The target was a tetratricopeptide repeat protein from Streptomyces.

Target sequence: MGPDHPDTLTSRNNLANALHDLGELRQSAEFHQQNLTDRERVLGPDHPHTLNSRNNLAATLSELGEYQQAADLHRQNLTGYERILGPDHPDTLSSRNNLANARARLAEVGRRRWGQLPRRR

Starting nanobody (VHH), numbered sequentially along the chain: QVQLVESGGGLVQAGGSLRLSCGASGTRSSPYEMGWYRQASGKQRELVASIWLGGATEYADSVKGRFTISRDNAKNTVYLQMNSLKPEDTAVYYCKAGLSLKRLERDYWGQGTQVTVSS

Predicted starting complex, target first:
Amino acid sequence: MGPDHPDTLTSRNNLANALHDLGELRQSAEFHQQNLTDRERVLGPDHPHTLNSRNNLAATLSELGEYQQAADLHRQNLTGYERILGPDHPDTLSSRNNLANARARLAEVGRRRWGQLPRRR
Amino acid sequence: QVQLVESGGGLVQAGGSLRLSCGASGTRSSPYEMGWYRQASGKQRELVASIWLGGATEYADSVKGRFTISRDNAKNTVYLQMNSLKPEDTAVYYCKAGLSLKRLERDYWGQGTQVTVSS
Repeated sequence: MGPDHPDTLTSRNNLANALHDLGELRQSAEFHQQNLTDRERVLGPDHPHTLNSRNNLAATLSELGEYQQAADLHRQNLTGYERILGPDHPDTLSSRNNLANARARLAEVGRRRWGQLPRRR
Repeated sequence: QVQLVESGGGLVQAGGSLRLSCGASGTRSSPYEMGWYRQASGKQRELVASIWLGGATEYADSVKGRFTISRDNAKNTVYLQMNSLKPEDTAVYYCKAGLSLKRLERDYWGQGTQVTVSS
């Protein structure tokens, strides 16, 4: 059974999710990234299973505080969900909310950094 | 705790029909995708048909026009109507469900049900 076989990709997805559930977020992100890369190559960037891997990576990166990466991934997924499921489908709406949340968290981190400028003297 | 249970497999003569069912239990969430895969002896598992929560479907070319996938979202159950069966359709058929659980997309497999088509 080759590394690109659907059973291998499904098993790796399940392993990455288990690691996430245990709080091993960096290792989970690495496996989700590998699955995303492999699914993009084998199935294409807009295949529903590719969108699933991108969602899982983005969710895991958000929990790691990597909000720029998560927002970029959620933006890519929103386009795909809109095409596949339509703009009003619950999963498309959830994807839109995920993007908005990641952008809000990114903006919050940016405000905190600028609002903590050192005092002179 | 999520479990998928297939039923409806069996032995059938070529040209006959079977209807497979798969119910998802252990969750109140509707799977965003349910589907059927099959594995013939000595071959890799392959997609037969899948259906999204919104009703979009995908079929393998080899079954197009003969098989119909449908779902009952209230029961979290997917069906595969298999008509005009051929010996080449002989395989173990597996149900697969995709669920969003705790913000992650998770995959679940059933145990498989044997379909044997005799000539």

Every structure and binding outcome described here comes from computation rather than experiment.

## Variant 1: S100N/E105I

Two replacements were made in the binder's CDR3. S100 had no consistent target contact, whereas E105 lay against target N52, N55 and N56, hydrogen bonding to N55 through its side chain and to N13, N17 and N56 through its backbone. The variant ranked better than the start and became the parent sequence.

I105 kept the backbone bonds and the packing on N52 and N56, while N100 remained unengaged. Binder Y32 lost a hydrogen bond to target N52 but gained contact with D91, and binder E33 and Q44 gained packing on target H49 and M1, respectively. Isoleucine may be cheaper to bury than a charged glutamate, although neither replacement was tested alone.

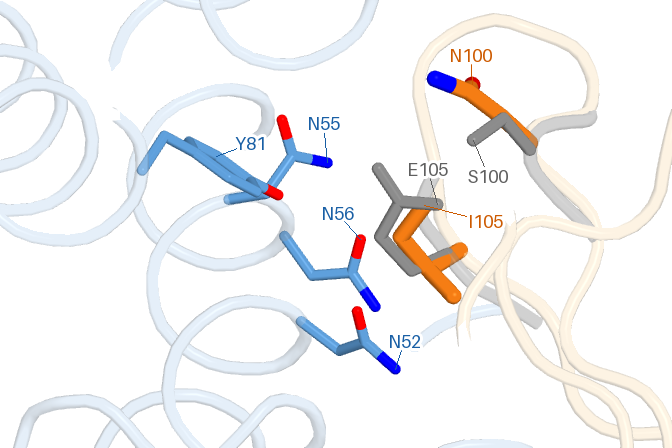
S100N/E105I beside target N52, N55, N56 and Y81, with old side chains gray, new ones orange and target residues blue. Each close-up shows one of several predicted models, with close polar atoms joined by dashes; the text goes by what most predictions agree on, which may be fewer bonds.

## Variant 2: L104S

Serine replaced CDR3 residue L104, which rested against target N17, H20 and N56. The calculation strongly disfavored this variant, and the parent sequence was kept.

The binder could not be placed reliably, so no new contacts could be assigned. A small polar side chain probably cannot cover the surface that leucine occupied.

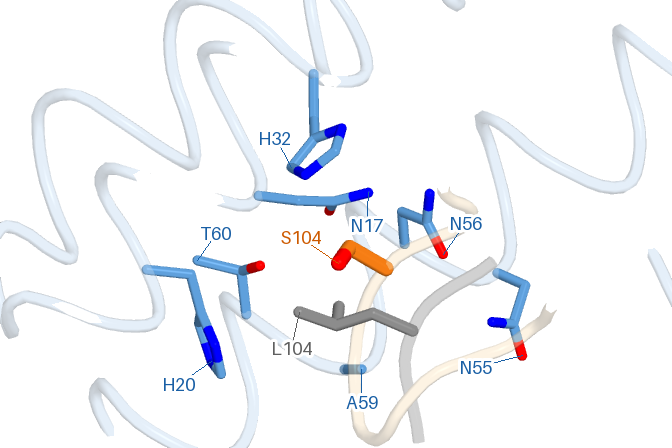
L104S, overlaid on the parent's pose, near target N17, H20, N56 and A59.

## Variant 3: L104F

The same binder leucine, in contact with target N17, H20 and N56, was changed to phenylalanine. The result ranked far worse than the parent sequence and was dropped.

Again, no trustworthy binding arrangement emerged. Hydrophobicity alone was apparently insufficient, perhaps because a flat, rigid ring fits poorly where the branched leucine sat.

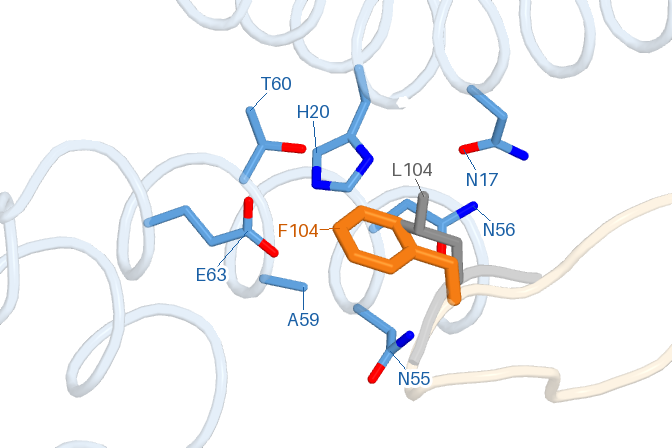
L104F with target N17, H20, N56, A59 and T60.

## Variant 4: Y32L

In CDR1, leucine replaced Y32, which touched target N52, Y81 and D91 and hydrogen bonded to Y81. This replacement was predicted to stabilize the complex and was carried forward.

L32 retained only the packing against D91, so the contacts do not explain the gain. One possibility is that the tyrosine's hydrogen bond did not repay the cost of accommodating its ring and stripping water from its hydroxyl.

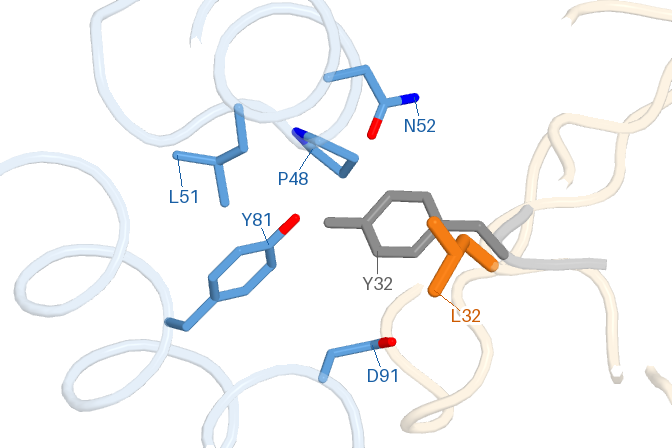
Y32L among target P48, L51, N52, Y81 and D91.

## Variant 5: D107F

Phenylalanine took the place of CDR3 residue D107, which sat against target T10, hydrogen bonded to N13 and made a backbone hydrogen bond to N14. A large destabilization was predicted, leaving the parent sequence unchanged.

F107 leaned on T10 and N13 without either hydrogen bond. In the binder framework, R45 lost its salt bridge to target D7 and W109 lost contact with target T10. The bulky ring seems to have both removed polar pairing and unsettled nearby interactions.

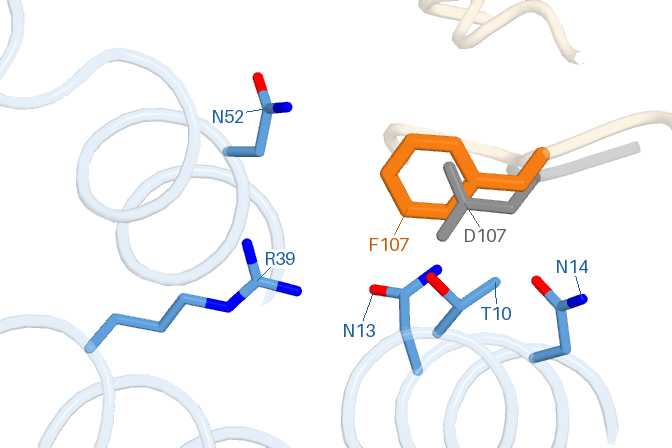
D107F next to target T10, N13, N14 and R39.

## Variant 6: L53T/D107S

This variant changed CDR2 residue L53, which touched target H89, together with binder D107, the partner of target T10, N13 and N14. It ranked far below the parent sequence, and neither replacement was kept.

The binder shifted on the target. T53 hydrogen bonded to target D91, but S107 only grazed the aspartate's former partners, and binder L32, E33 and K96 lost packing on target D91, H49 and T10, respectively. Serine may be too short to stand in for aspartate, though either replacement could have caused the shift.

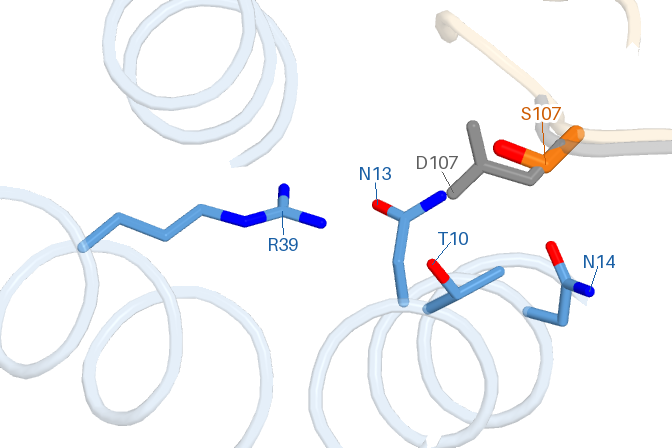
D107S with target T10, N13, N14 and R39.

## Variant 7: E33R

CDR1 residue E33, which lay against target H49 and hydrogen bonded to it, became arginine. The charge reversal was heavily disfavored by the calculation, and E33 stayed.

The modelled placement was too uncertain to interpret. Glutamate can accept a hydrogen bond from histidine, a role that the longer, positively charged arginine presumably could not fill.

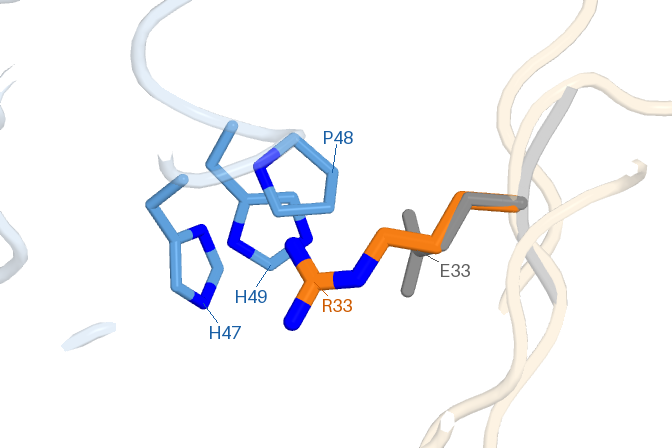
E33R, superimposed on the parent's pose, beside target H47, P48 and H49.

## Variant 8: W52Y

Tyrosine replaced CDR2 residue W52, whose ring covered target H47, P48 and L85. The variant ranked about level with the parent sequence, which was retained.

Y52 touched only P48. Binder K96 also lost its packing on target T10 and its proximity to the positively charged target R39. An aromatic ring against the proline may supply most of what position 52 contributes, or reduced repulsion may have offset the lost packing.

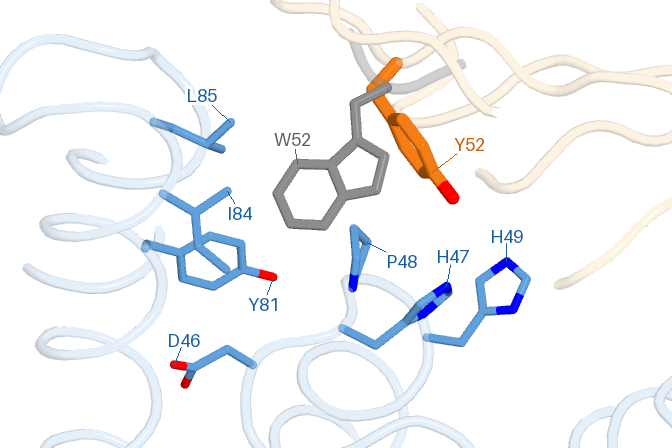
W52Y near target H47, P48, I84 and L85.

## Variant 9: I105W

Binder I105, now nestled against target N52 and N55 with its backbone bonded to N13, N17 and N56, was changed to tryptophan. This was predicted to destabilize the complex greatly and was not adopted.

W105 preserved the backbone bonds and the N52 contact but no longer touched N55. Binder E58 lost a hydrogen bond to target H47, and binder K96 lost packing on target T10. The indole was probably too large to sit here without disturbing the wider interface.

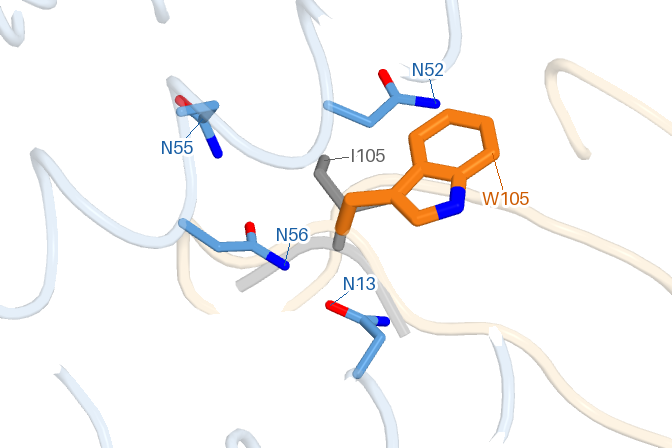
I105W among target N13, N52, N55 and N56.

## Variant 10: E33W/K96T

Binder E33, the hydrogen bond partner of target H49, was replaced along with CDR3 residue K96, which touched and hydrogen bonded to target T10 while lying near R39. The pair ranked far worse than the parent sequence and was discarded.

W33 still rested on H49 but formed no hydrogen bond, and T96 made no lasting target contact. Losing these polar interactions plausibly outweighed any relief of charge repulsion, but the effects of the two replacements could not be separated.

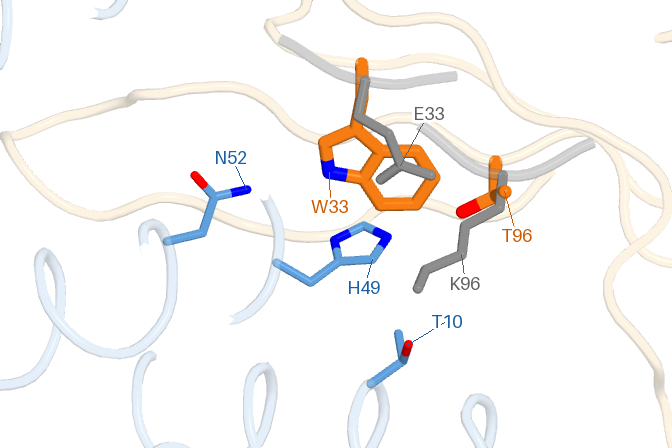
E33W/K96T with target T10, H49 and N52.

## Variant 11: D107K

Lysine replaced binder D107, which engaged target T10, N13 and N14. The calculation disfavored the change by a wide margin, so the aspartate remained.

K107 kept the T10 packing and the backbone bond to N14, but the hydrogen bond to N13 disappeared, as it had with phenylalanine and serine. That shared loss suggests the bond matters. An added positive charge in the vicinity of target R39 may have imposed a further cost.

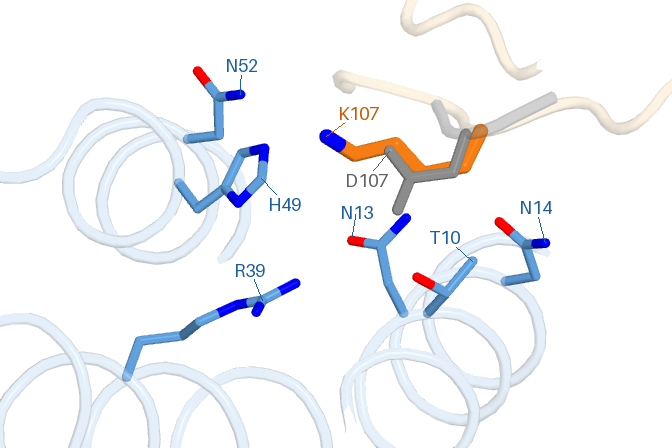
D107K beside target T10, N13, N14 and R39.

## Variant 12: K96Q

Binder K96, bonded to target T10 and close to the like charge of target R39, was changed to neutral glutamine. The variant ranked worse, and the parent sequence stood.

Q96 had no persistent target contact. Binder W52 gained packing on target Y81, while binder L32 and L53 parted from target D91 and H89, respectively. Lysine's reach to T10, which threonine had also lacked, appeared to be worth more than removing its charge.

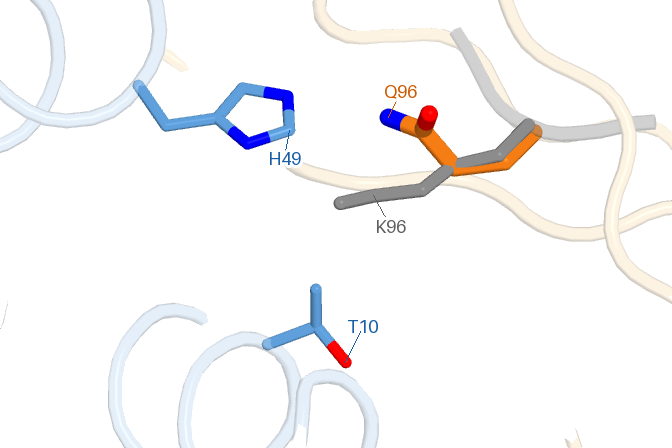
K96Q with target T10 and H49.

## Variant 13: I105S

Serine was placed at binder position 105, where isoleucine lay against target N52 and N55. The complex was predicted to be much less stable, and I105 was retained.

S105 kept the backbone bonds and the N52 packing and added a hydrogen bond to N52, but lost N55. Binder L53 and K96 also lost packing on target H89 and T10, respectively. Together with the tryptophan result, this suggested that a medium-sized aliphatic side chain suits the site, even though asparagines surround it.

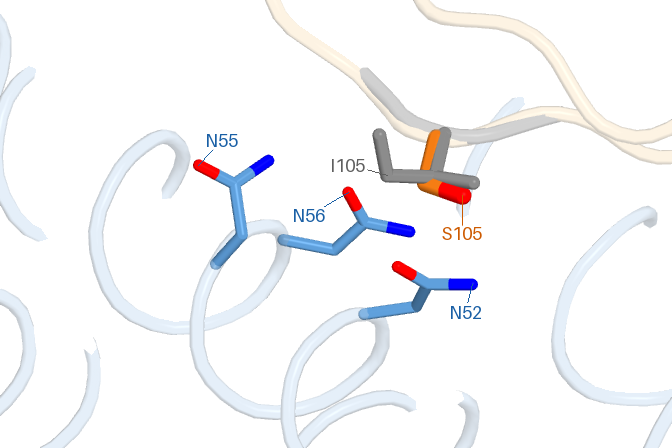
I105S next to target N52, N55 and N56.

## Variant 14: L104Y

Binder L104, still seated against target N17, H20 and N56, became tyrosine. This variant fell far behind the parent sequence in the ranking and was set aside.

As with serine and phenylalanine, the prediction gave no dependable arrangement of the complex. Adding a hydroxyl to the ring did not rescue it, consistent with a preference for leucine's size and shape.

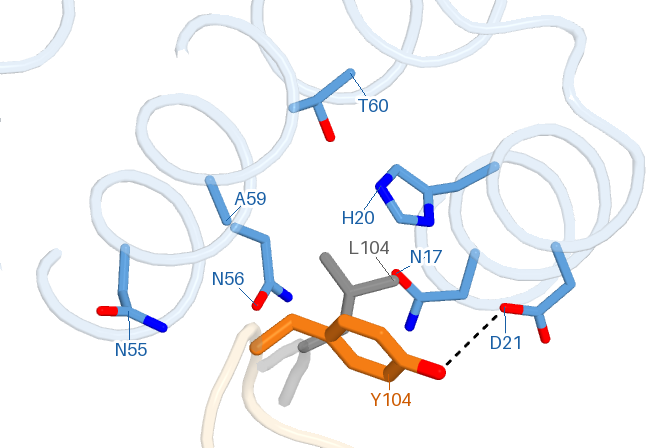
L104Y near target N17, H20, D21 and N56.

## Variant 15: G54S

In CDR2, serine replaced G54, which only brushed target L85 and H89. The calculation favored this variant, and it became the parent sequence.

S54 settled against target I84, and the neighboring contacts rearranged. Binder L53 moved from target H89 to L85, binder L32 left target D91 and gained L51, and binder E33 added packing on target P48. The small side chain may have helped seat both CDR1 and CDR2 on a more hydrophobic surface.

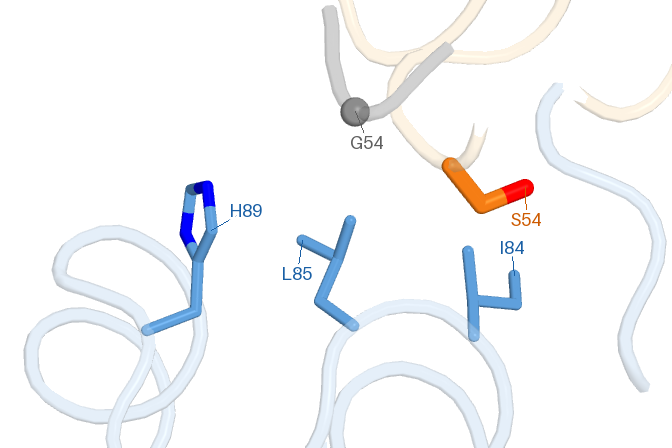
G54S with target I84, L85 and H89.

## Variant 16: L32Y

Binder L32, now touching target P48, L51 and Y81, was returned to the original tyrosine. The reversion was predicted to destabilize the complex sharply, so leucine stayed.

Y32 recovered its contacts with target N52 and D91 and its hydrogen bond to Y81. However, binder E33, W52 and L53 lost packing on target P48, I84 and L85, respectively. Tyrosine seemed incompatible with the loop seating that accompanied S54, which could explain why this penalty exceeded the earlier gain from Y32L.

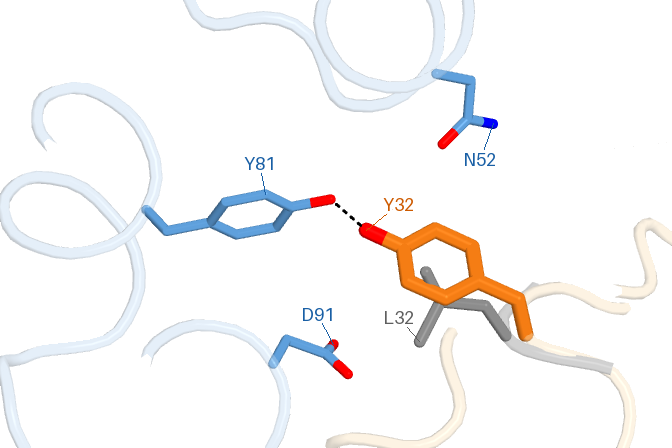
L32Y beside target N52, Y81 and D91, with the parent binder overlaid on the variant's pose.

## Variant 17: S30G/D107E

Glycine replaced CDR1 residue S30, which had only marginal contact with target D91, and glutamate replaced binder D107 at target T10, N13 and N14. The combination ranked worse than the parent sequence and was not carried forward.

G30 did not engage the target consistently. E107 kept the backbone bond to N14, hydrogen bonded to T10 and formed a salt bridge with target R39, but touched N13 without bonding to it. Binder Q44 and W52 lost contact with target M1 and H47, respectively. The longer acid may have given up a better-placed interaction, although S30G could also have contributed.

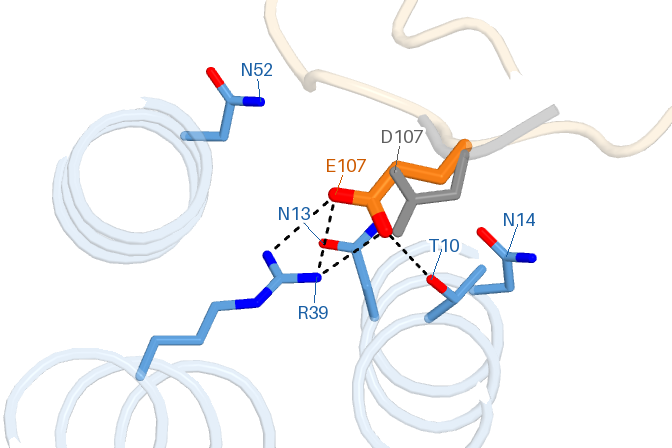
D107E among target T10, N13, N14 and R39.

## Final design and what the predictions favor

The best design was variant 15, which carried Y32L/G54S/S100N/E105I and ranked far better than the start, with a confidently predicted interface.

Final sequence: QVQLVESGGGLVQAGGSLRLSCGASGTRSSPLEMGWYRQASGKQRELVASIWLSGATEYADSVKGRFTISRDNAKNTVYLQMNSLKPEDTAVYYCKAGLNLKRLIRDYWGQGTQVTVSS

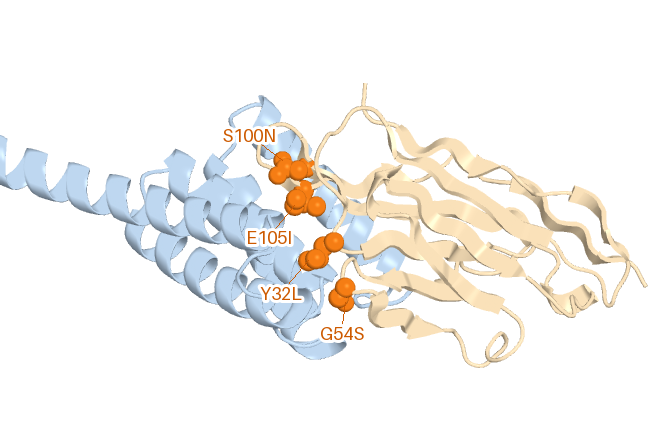
The whole final complex, with the target pale blue, the binder pale orange and side chains that differ from the start as orange spheres.

The predictions favor a CDR3 that fits closely against the target's asparagine-rich helices. That means leucine at binder position 104, against target N17, H20 and N56, and isoleucine at 105, against N52 and N55, with its backbone bonded to N13, N17 and N56. Serine and the aromatic residues tried were strongly disfavored at both positions.

The preferred polar residues are binder D107, the only residue tried there that hydrogen bonded to target N13; binder E33, paired with target H49; and binder K96, which reached target T10 despite the nearby R39. Binder R45 and R106 formed salt bridges with target D7 and D21, and binder W109 rested on target T10, but these positions were never varied.

On the target patch formed by P48, L51, Y81, I84 and L85, the calculation favors leucine over tyrosine at binder position 32 and serine over glycine at 54, and accepts tryptophan or tyrosine at 52. Overall, the predictions argue against reversing the charge at binder positions 33 and 107, shortening the lysine at 96, or trading well-fitted aliphatic packing for an extra hydrogen bond.